# Swapping side chains on a minibinder for an ERCC4 domain protein

The target is an ERCC4 domain-containing protein from Eubacteriales, possibly just one domain of it: MIIREGSLQFEFAEGVKAIKFDETPYYKIFKDCMPGNKGVDIIAYDDKHFTLIEIKDFEGYENNKENIKRLMTNSQETETLDDEVSQKVRSTVAAIFGSHINQDKDLDEYFEALKGRKSIANEFIPTVDVILFVEGDISKMVRKKGLKQETNVAFKVIQDSLKRKLRWLTGRVSVENMEFKKAQRYFRVKRV

The starting design is a 63-residue minibinder with three helices: SSEAKKAAKDLKKFIKKVKKAQKKGKKISSEENQKLFNLFIPLFLAAASSGEGNGLSILREIF

Here is the predicted structure of the unmutated complex.
């Protein structure tokens, strides 16, 4: 299965189910639930994992002042990526469970996958992953804030903040790009 | 935490009310969808602030 977000193409392995959250019928209801309501870009699952993916592509926009400001954590000047992504994940989980009450045909399989099953005969509780997938020259952007940080250090700062904000959901939170992947994911990403 | 327990109780009660109306053939309204969505948020925030890492487990018990 192939999903495109801008010029980034996500190719998911066989047996993986994935959708763009904003292309679901429930999305219209979701947008009306709260002013400025936003969800993650992609939700996916297989027989072991449930994954929420937020995509931030800064390539070609590394000089944009607002993008540079968003790379800070705990800033009071603007909404930073850690806050933005934590809110999107929270709203998406609420939408997945709320869509079940609406019996949404596109999201119901994702509700069942995220909920899992616990019975006498078998038990399946998915591993939940949250991925912030970031492209662009992050070390250049960080230098424009007056900081000397490598990309992997900047990613770890954001990742640690997200882990704290999302501990109600999962401890499995990562900030990744095409170069800095810790493990083979059940998807591959290329620029098209 | 007592805040997370209250939020879970409020959410569970509202879901039961909506499901009961659905069995009578009523569709969930726009206002009910807004209320339902906003009942999740206090639960997640309470779970986050208490250091209890299992807001999802609470949802699984409700649903």
């Amino acid at each position: 299965m192939i999903i495109r977000e801008g010029s980034l193409q996500f190719e998911f392995a066989e047996g993986v189910k994935a959708i763009k959250f904003d292309e679901t019928p429930y999305y219209k209801i979701f947008k009306d639930c709260m002013p400025g309501n936003k969800g993650v870009d992609i939700i996916a699952y297989d027989d072991k994992h449930f994954t929420l993916i937020e995509i931030k592509d800064f390539e070609g926009y590394e000089n944009n002042k607002e993008n540079i400001k968003r790379l800070m954590t705990n800033s009071q000047e603007t909404e930073t990526l850690d806050d933005e992504v934590s809110q999107k994940v929270r709203s998406t989980v609420a939408a997945i469970f709320g869509s079940h009450i609406n019996q949404d045909k596109d999201l119901d399989e994702y509700f069942e996958a995220l909920k899992g099953r616990k019975s006498i005969a078998n038990e399946f509780i998915p591993t939940v992953d949250v991925i912030l997938f970031v492209e662009g020259d992050i070390s250049k952007m960080v230098r424009k804030k007056g900081l000397k940080q490598e990309t992997n250090v900047a990613f770890k700062v954001i990742q640690d903040s997200l882990k704290r904000k999302l501990r109600w959901l999962t401890g499995r939170v990562s900030v990744e790009n095409m170069e800095f992947k810790k493990a083979q994911r059940y998807f591959r990403v290329k620029r098209v | 935490s007592s805040e997370a327990k209250k939020a879970a109780k409020d959410l569970k009660k509202f879901i039961k009310k909506v499901k009961k109306a659905q069995k009578k053939g009523k569709k969930i309204s726009s206002e009910e969808n807004q209320k339902l969505f906003n009942l999740f948020i206090p639960l997640f925030l309470a779970a986050a602030s208490s250091g209890e890492g299992n807001g999802l487990s609470i949802l699984r018990e409700i649903f």

The site is mostly helical. Its center is the target stretch from R90 to N102, which includes A94, F97 and I101. Around it lie the target's I29 to N37, F111 to K115, and K165 to L169.

Both the structures and the outcomes here are computed rather than measured, so read every effect on binding as a prediction. In each step, a script makes a few swaps in the working design, the best one so far, and the result is compared with it. Swaps always name binder residues.

## Helix 2 and the binder's tail

True or false: F37V+F63N binds about as well as the starting design? False; it is predicted to bind far worse. The binder's F37 sits among the target's F30, C33, M34, N37, S91 and A94, and valine reaches only F30 and M34. At the tail, the binder's F63 rests against target F97, I101 and F111, with a backbone hydrogen bond to K115. Asparagine keeps only F111. Losing either ring could be costly, since both cover largely nonpolar surface.

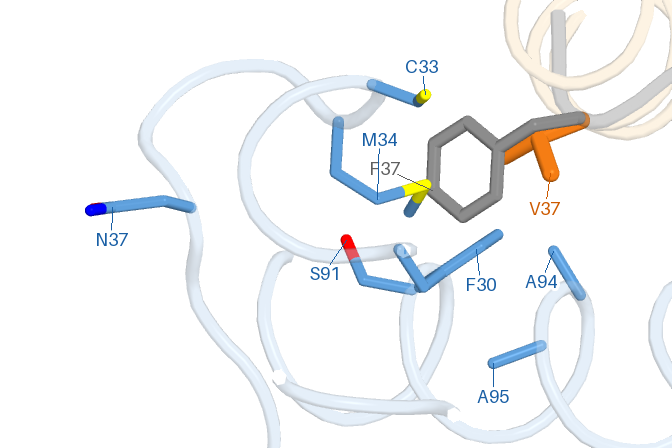
F37V beside target F30, C33, M34 and A94, with the old side chain gray, the new one orange and the target's residues blue. Here and below, any dashes link polar atoms that lie close in one sampled model; a bond that most other predictions lack is treated as absent in the text.

Does E52D+R60K push affinity up or down? Down, in the prediction. The binder's loop position 52 makes no lasting contact either way. Its R60, in helix 3, hydrogen-bonds to the target backbone at L114 and K115 and leans on K115 and I125. Lysine keeps the charge but only the contact with K115, so the likely cost is arginine's broad, hydrogen-bonding tip.

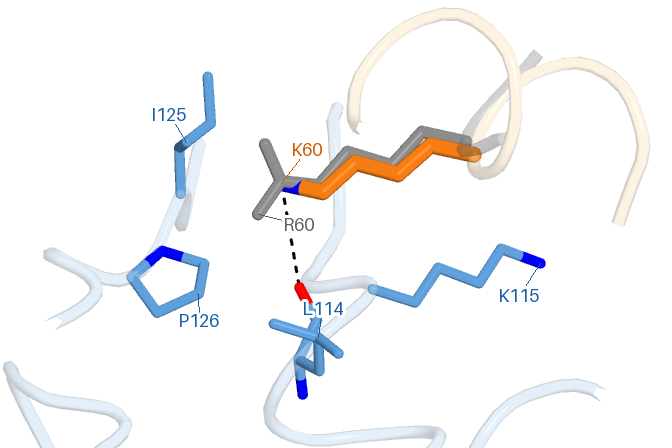
R60K with target L114, K115 and I125.

Is I41T+F63W a better binder than the working design? No, it is modeled as a poorer one. The binder's I41, in helix 2, lies against target R90, and the smaller, polar threonine lets go. Tryptophan keeps the contacts of F63, adds target H100 and hydrogen-bonds to the backbone of F97. Either those gains fail to cover the loss at 41, or the larger ring has a cost of its own.

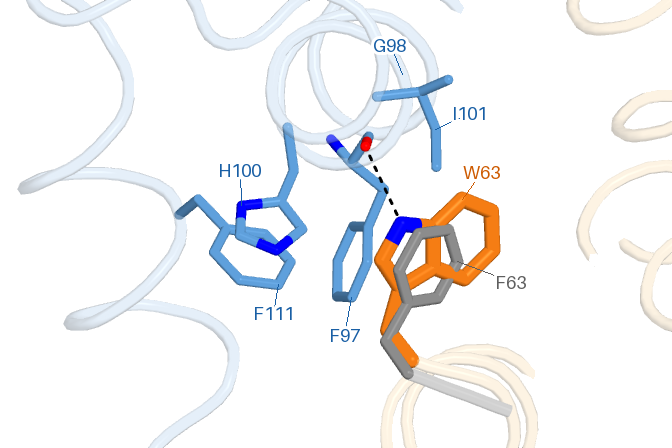
F63W with target F97, H100, I101 and F111.

Does N38I+E52S+F63W help or hurt? It hurts predicted binding. Isoleucine cannot make the hydrogen bond from the binder's N38 to the backbone of target C33, and S52 only grazes target R167 and W168. W63 again reaches target H100, while the binder's I41 shifts from R90 to M34. Both tryptophan variants fall short, though neither tests it alone.

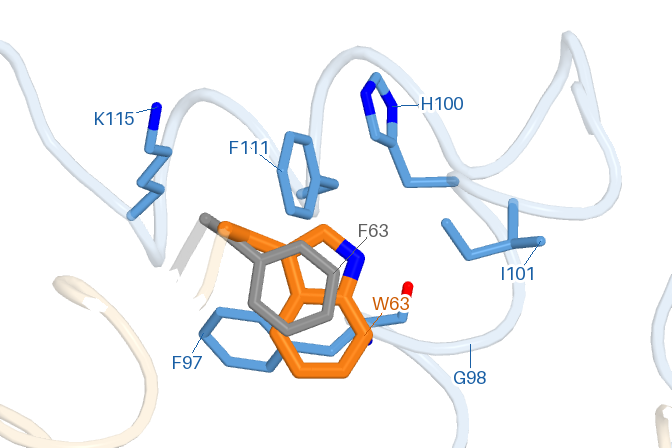
F63W with target F97, H100, I101, F111 and K115.

## The start of helix 2

Is binding lower or higher after N33M+F40L+G53P? Lower, by the computation. The binder's N33 touches target I29 and hydrogen-bonds to N102; methionine merely rests against N102. Leucine at 40, further along the helix, keeps target A94 but loses F97 and G98. Loop position 53 stays at the fringe. The lost hydrogen bond and thinner packing are both candidates.

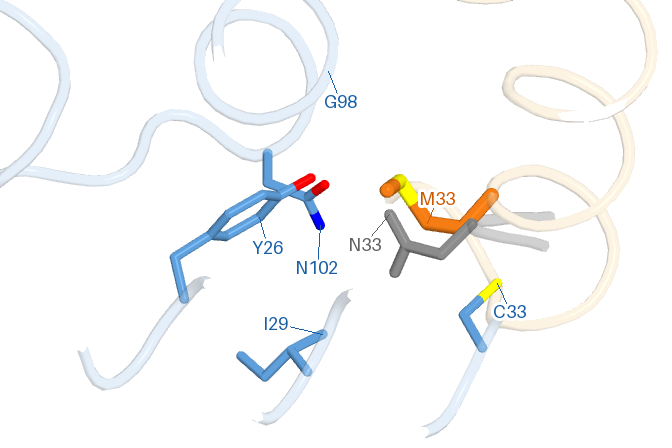
N33M with target I29, C33 and N102.

True or false: N33D+G53Q and the working design bind about equally? False; the variant is expected to bind worse. Aspartate keeps both the contact with target I29 and the hydrogen bond to N102, and glutamine gains contact with target R167. The contacts don't explain this drop.

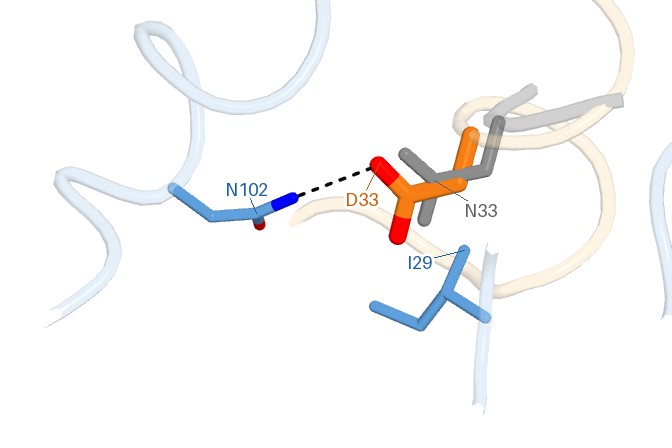
N33D with target I29 and N102.

Which way does N33V+Q34T+F63Y move affinity? The predicted move is sharply down. Valine gives up target I29 and N102 for C33. Threonine moves the backbone hydrogen bond at binder position 34 from target D32 to C33. Tyrosine adds target H100 and a hydrogen bond to the backbone of F97, but the tail's backbone bond to K115 disappears. Polar anchors go at both ends of the interface, which may explain the size of the fall.

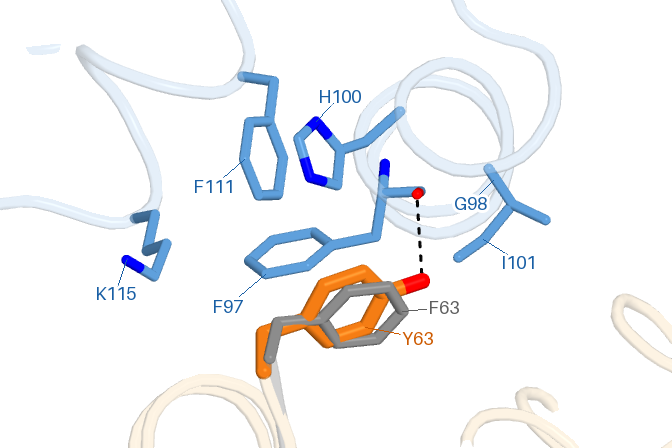
F63Y with target F97, H100, I101, F111 and K115.

## Around the target's R90 and W168

Does A48E+G55V make a better binder than the working design? Yes, the prediction favors it. Late in helix 2, the binder's A48 touches target W168. Glutamate instead forms a salt bridge with target R90 and lies against K165, putting a negative charge between positive ones. In helix 3, valine trades glycine's backbone hydrogen bond with W168 for side-chain contact with its ring. The binder's A47 also meets W168, and its I15 and K19 reach target I101. Either swap could supply the gain, and both enter the working design.

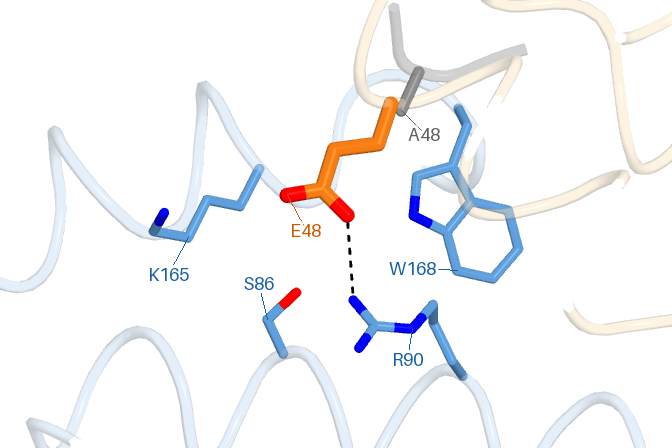
A48E with target R90, K165 and W168.

Does E48Y+N54D help or hurt? The modeling says it hurts. Tyrosine still lies against target K165 but has no charge to pair with R90, and the binder's L45 loses R90 too. Loop position 54 only brushes target W168 before and after, so the missing salt bridge is the likelier cause.

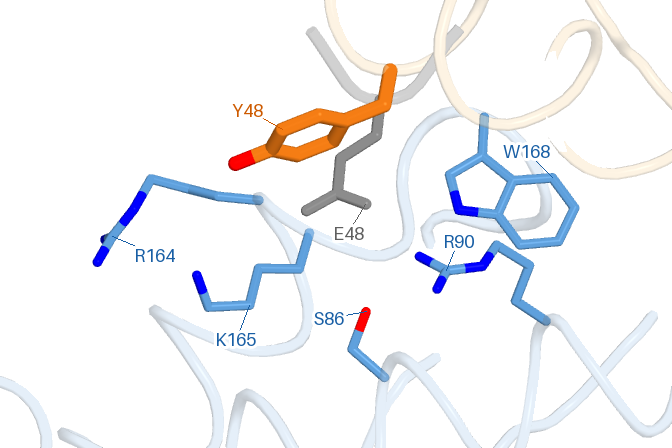
E48Y with target R90, K165 and W168.

Is binding lower or higher after L36I+F40L+A46V? Neither; it is predicted to be essentially the same. All three swaps sit in helix 2. Isoleucine keeps leucine's contact with target I101, and position 46 stays clear of the target. L40 again keeps target A94 and loses F97, so that loss appears tolerable here. The binder's hydrogen bonds from N38 to C33 and from F63 to K115 also vanish, suggesting neither is essential. The working design stays as it is.

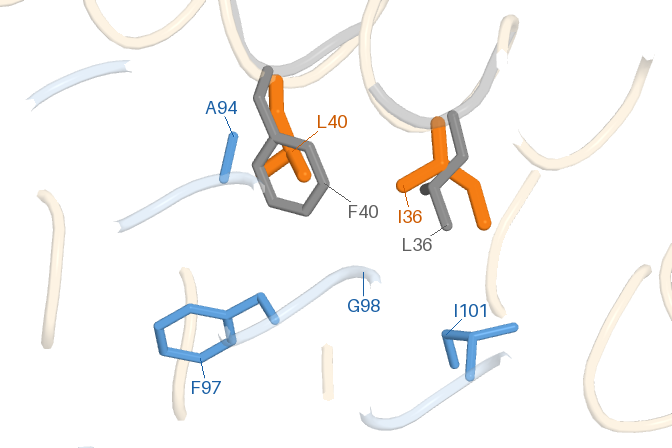
F40L and L36I with target A94, F97 and I101.

True or false: K19M+F40M+E48I binds about as well as the working design? False; its predicted binding is weaker. In helix 1, methionine touches target I101 just as lysine does. M40 keeps target A94 and loses F97, as leucine does. Isoleucine at 48 trades the salt bridge with R90 and the contact with K165 for target W168. Nonpolar contact seems a poor substitute for the charge pair, though the other swaps may contribute.

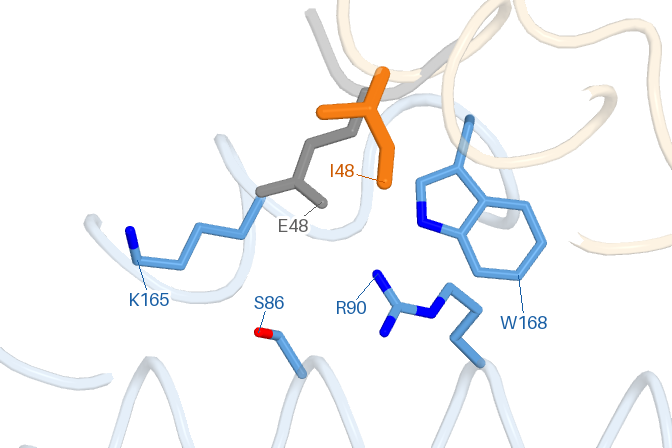
E48I with target R90, K165 and W168.

## The hydrophobic face across the helices

Does I15V+F37L push affinity up or down? Neither direction, it seems from the prediction, and the swaps are not kept. Valine in helix 1 almost withdraws from target I101. Leucine at 37 lets go of target N37 and S91 but holds F30, C33, M34 and A94, while the binder's I41 picks up M34. This pocket apparently accepts a large nonpolar side chain without a ring.

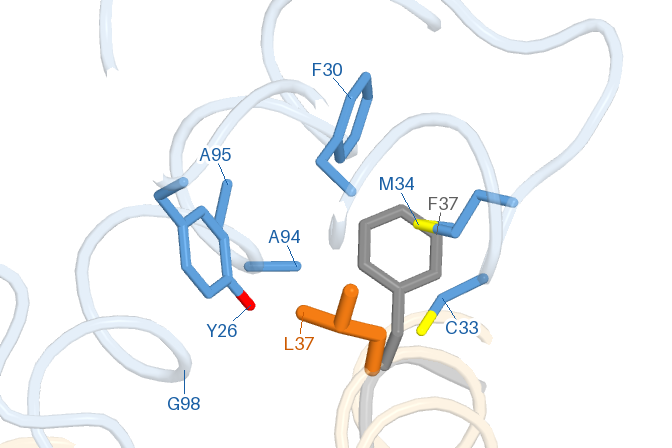
F37L with target F30, C33, M34 and A94.

Is F40I+E48W+L56I the better binder, set against the working design? No, it is computed to be poorer. Isoleucine at 40 keeps target A94 and loses F97. At 56, in helix 3, isoleucine preserves leucine's contacts with target F97, L114 and L169 and adds a backbone hydrogen bond with W168. Tryptophan at 48 touches target K165 but cannot form the salt bridge to R90, the loss shared by every replacement of E48.

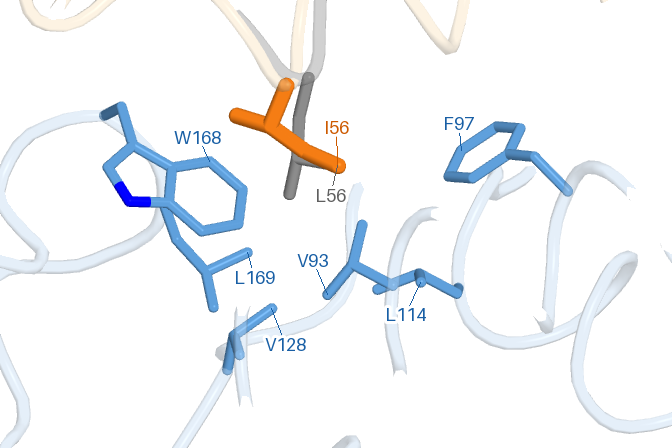
L56I with target F97, L114, W168 and L169.

Does I15V+Q34K+L56P help or hurt? It helps predicted binding, and all three swaps join the working design. V15 again only skims target I101. Lysine at 34 trades a hydrogen bond to the backbone of target D32 for contact with C33. Proline keeps target L169 but loses F97 and L114, and the binder's R60 loses its hydrogen bond to L114. The contacts don't account for the gain. Proline might steady the start of helix 3, or lysine might suit the nearby acidic D32, but both are guesses.

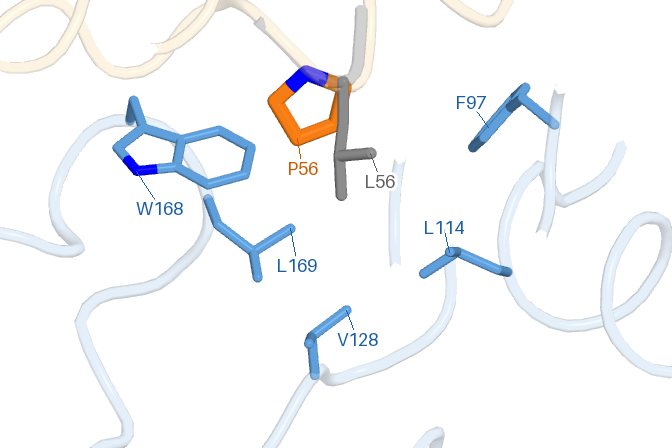
L56P with target F97, L114, W168 and L169.

Is binding lower or higher after N33S+F37A+V55A? Much lower, as modeled. Serine keeps the hydrogen bond to target N102 but loses I29. Alanine at 37 hardly reaches the pocket around target F30, C33 and M34, and alanine at 55 nearly loses W168. The emptied pocket is the leading suspect, since the variant with valine at 37 also falls steeply.

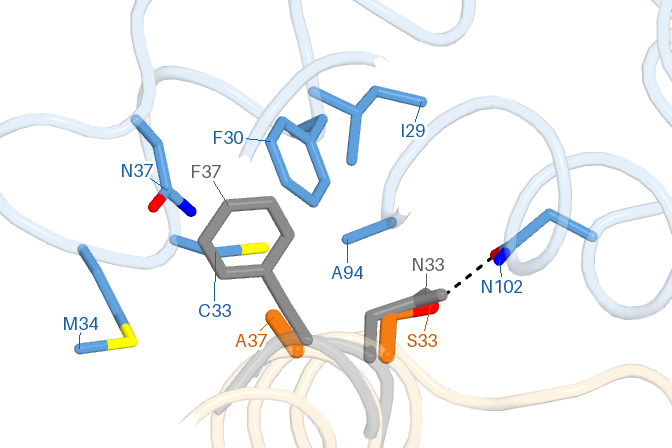
F37A and N33S with target I29, F30, C33, M34 and N102.

True or false: S29T+F37L+E52D and the working design bind about equally? True, according to the prediction, so nothing is carried forward. The binder's loop position 29 stays off the target, and 52 only brushes R167 and W168. Leucine at 37 holds target F30, C33 and M34 while losing N37, S91 and A94, and the binder's I41 again picks up M34. E52D's presence here also points toward R60K as the cause of their earlier joint drop.

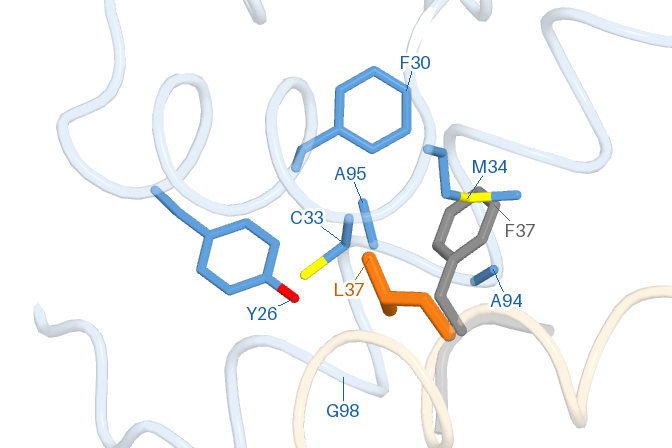
F37L with target F30, C33, M34 and A94.

## What this target wants

The best design overall carries I15V+Q34K+A48E+G55V+L56P. It is predicted to bind better than the start, with a confidently modeled interface: SSEAKKAAKDLKKFVKKVKKAQKKGKKISSEENKKLFNLFIPLFLAAESSGEGNVPSILREIF

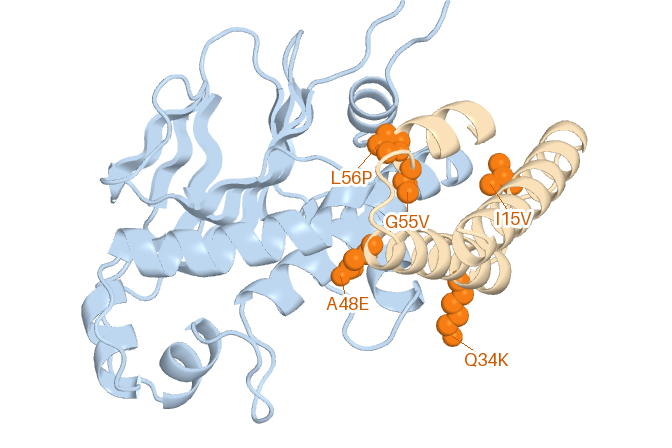
The whole final complex, with the target pale blue, the binder pale orange and the side chains that differ from the start as orange spheres.

The predictions favor a hydrophobic face with polar contacts at its edges, though no swap is tested alone. Binder position 37 wants a large nonpolar side chain, phenylalanine or leucine, against target F30, C33 and M34. The binder's F40, I41, F44 and L59 cover the target helix from R90 to F97, with leucine at 40 tolerated in one combination. F44 and L59 are never varied. Phenylalanine remains the preferred choice at 63, against target F97, I101 and F111.

At the edges, the predictions favor glutamate at binder position 48 for target R90, valine at 55 for W168, arginine at 60 for the backbone of K115, and asparagine at 33 for N102. Lysine at 34 and proline at 56 are favored in combination with V15, for reasons that remain unclear.

They argue against small side chains at 37, uncharged ones at 48 and lysine at 60. They also give no support to larger aromatics at 63, which touch more of the target yet appear only in variants predicted to bind worse.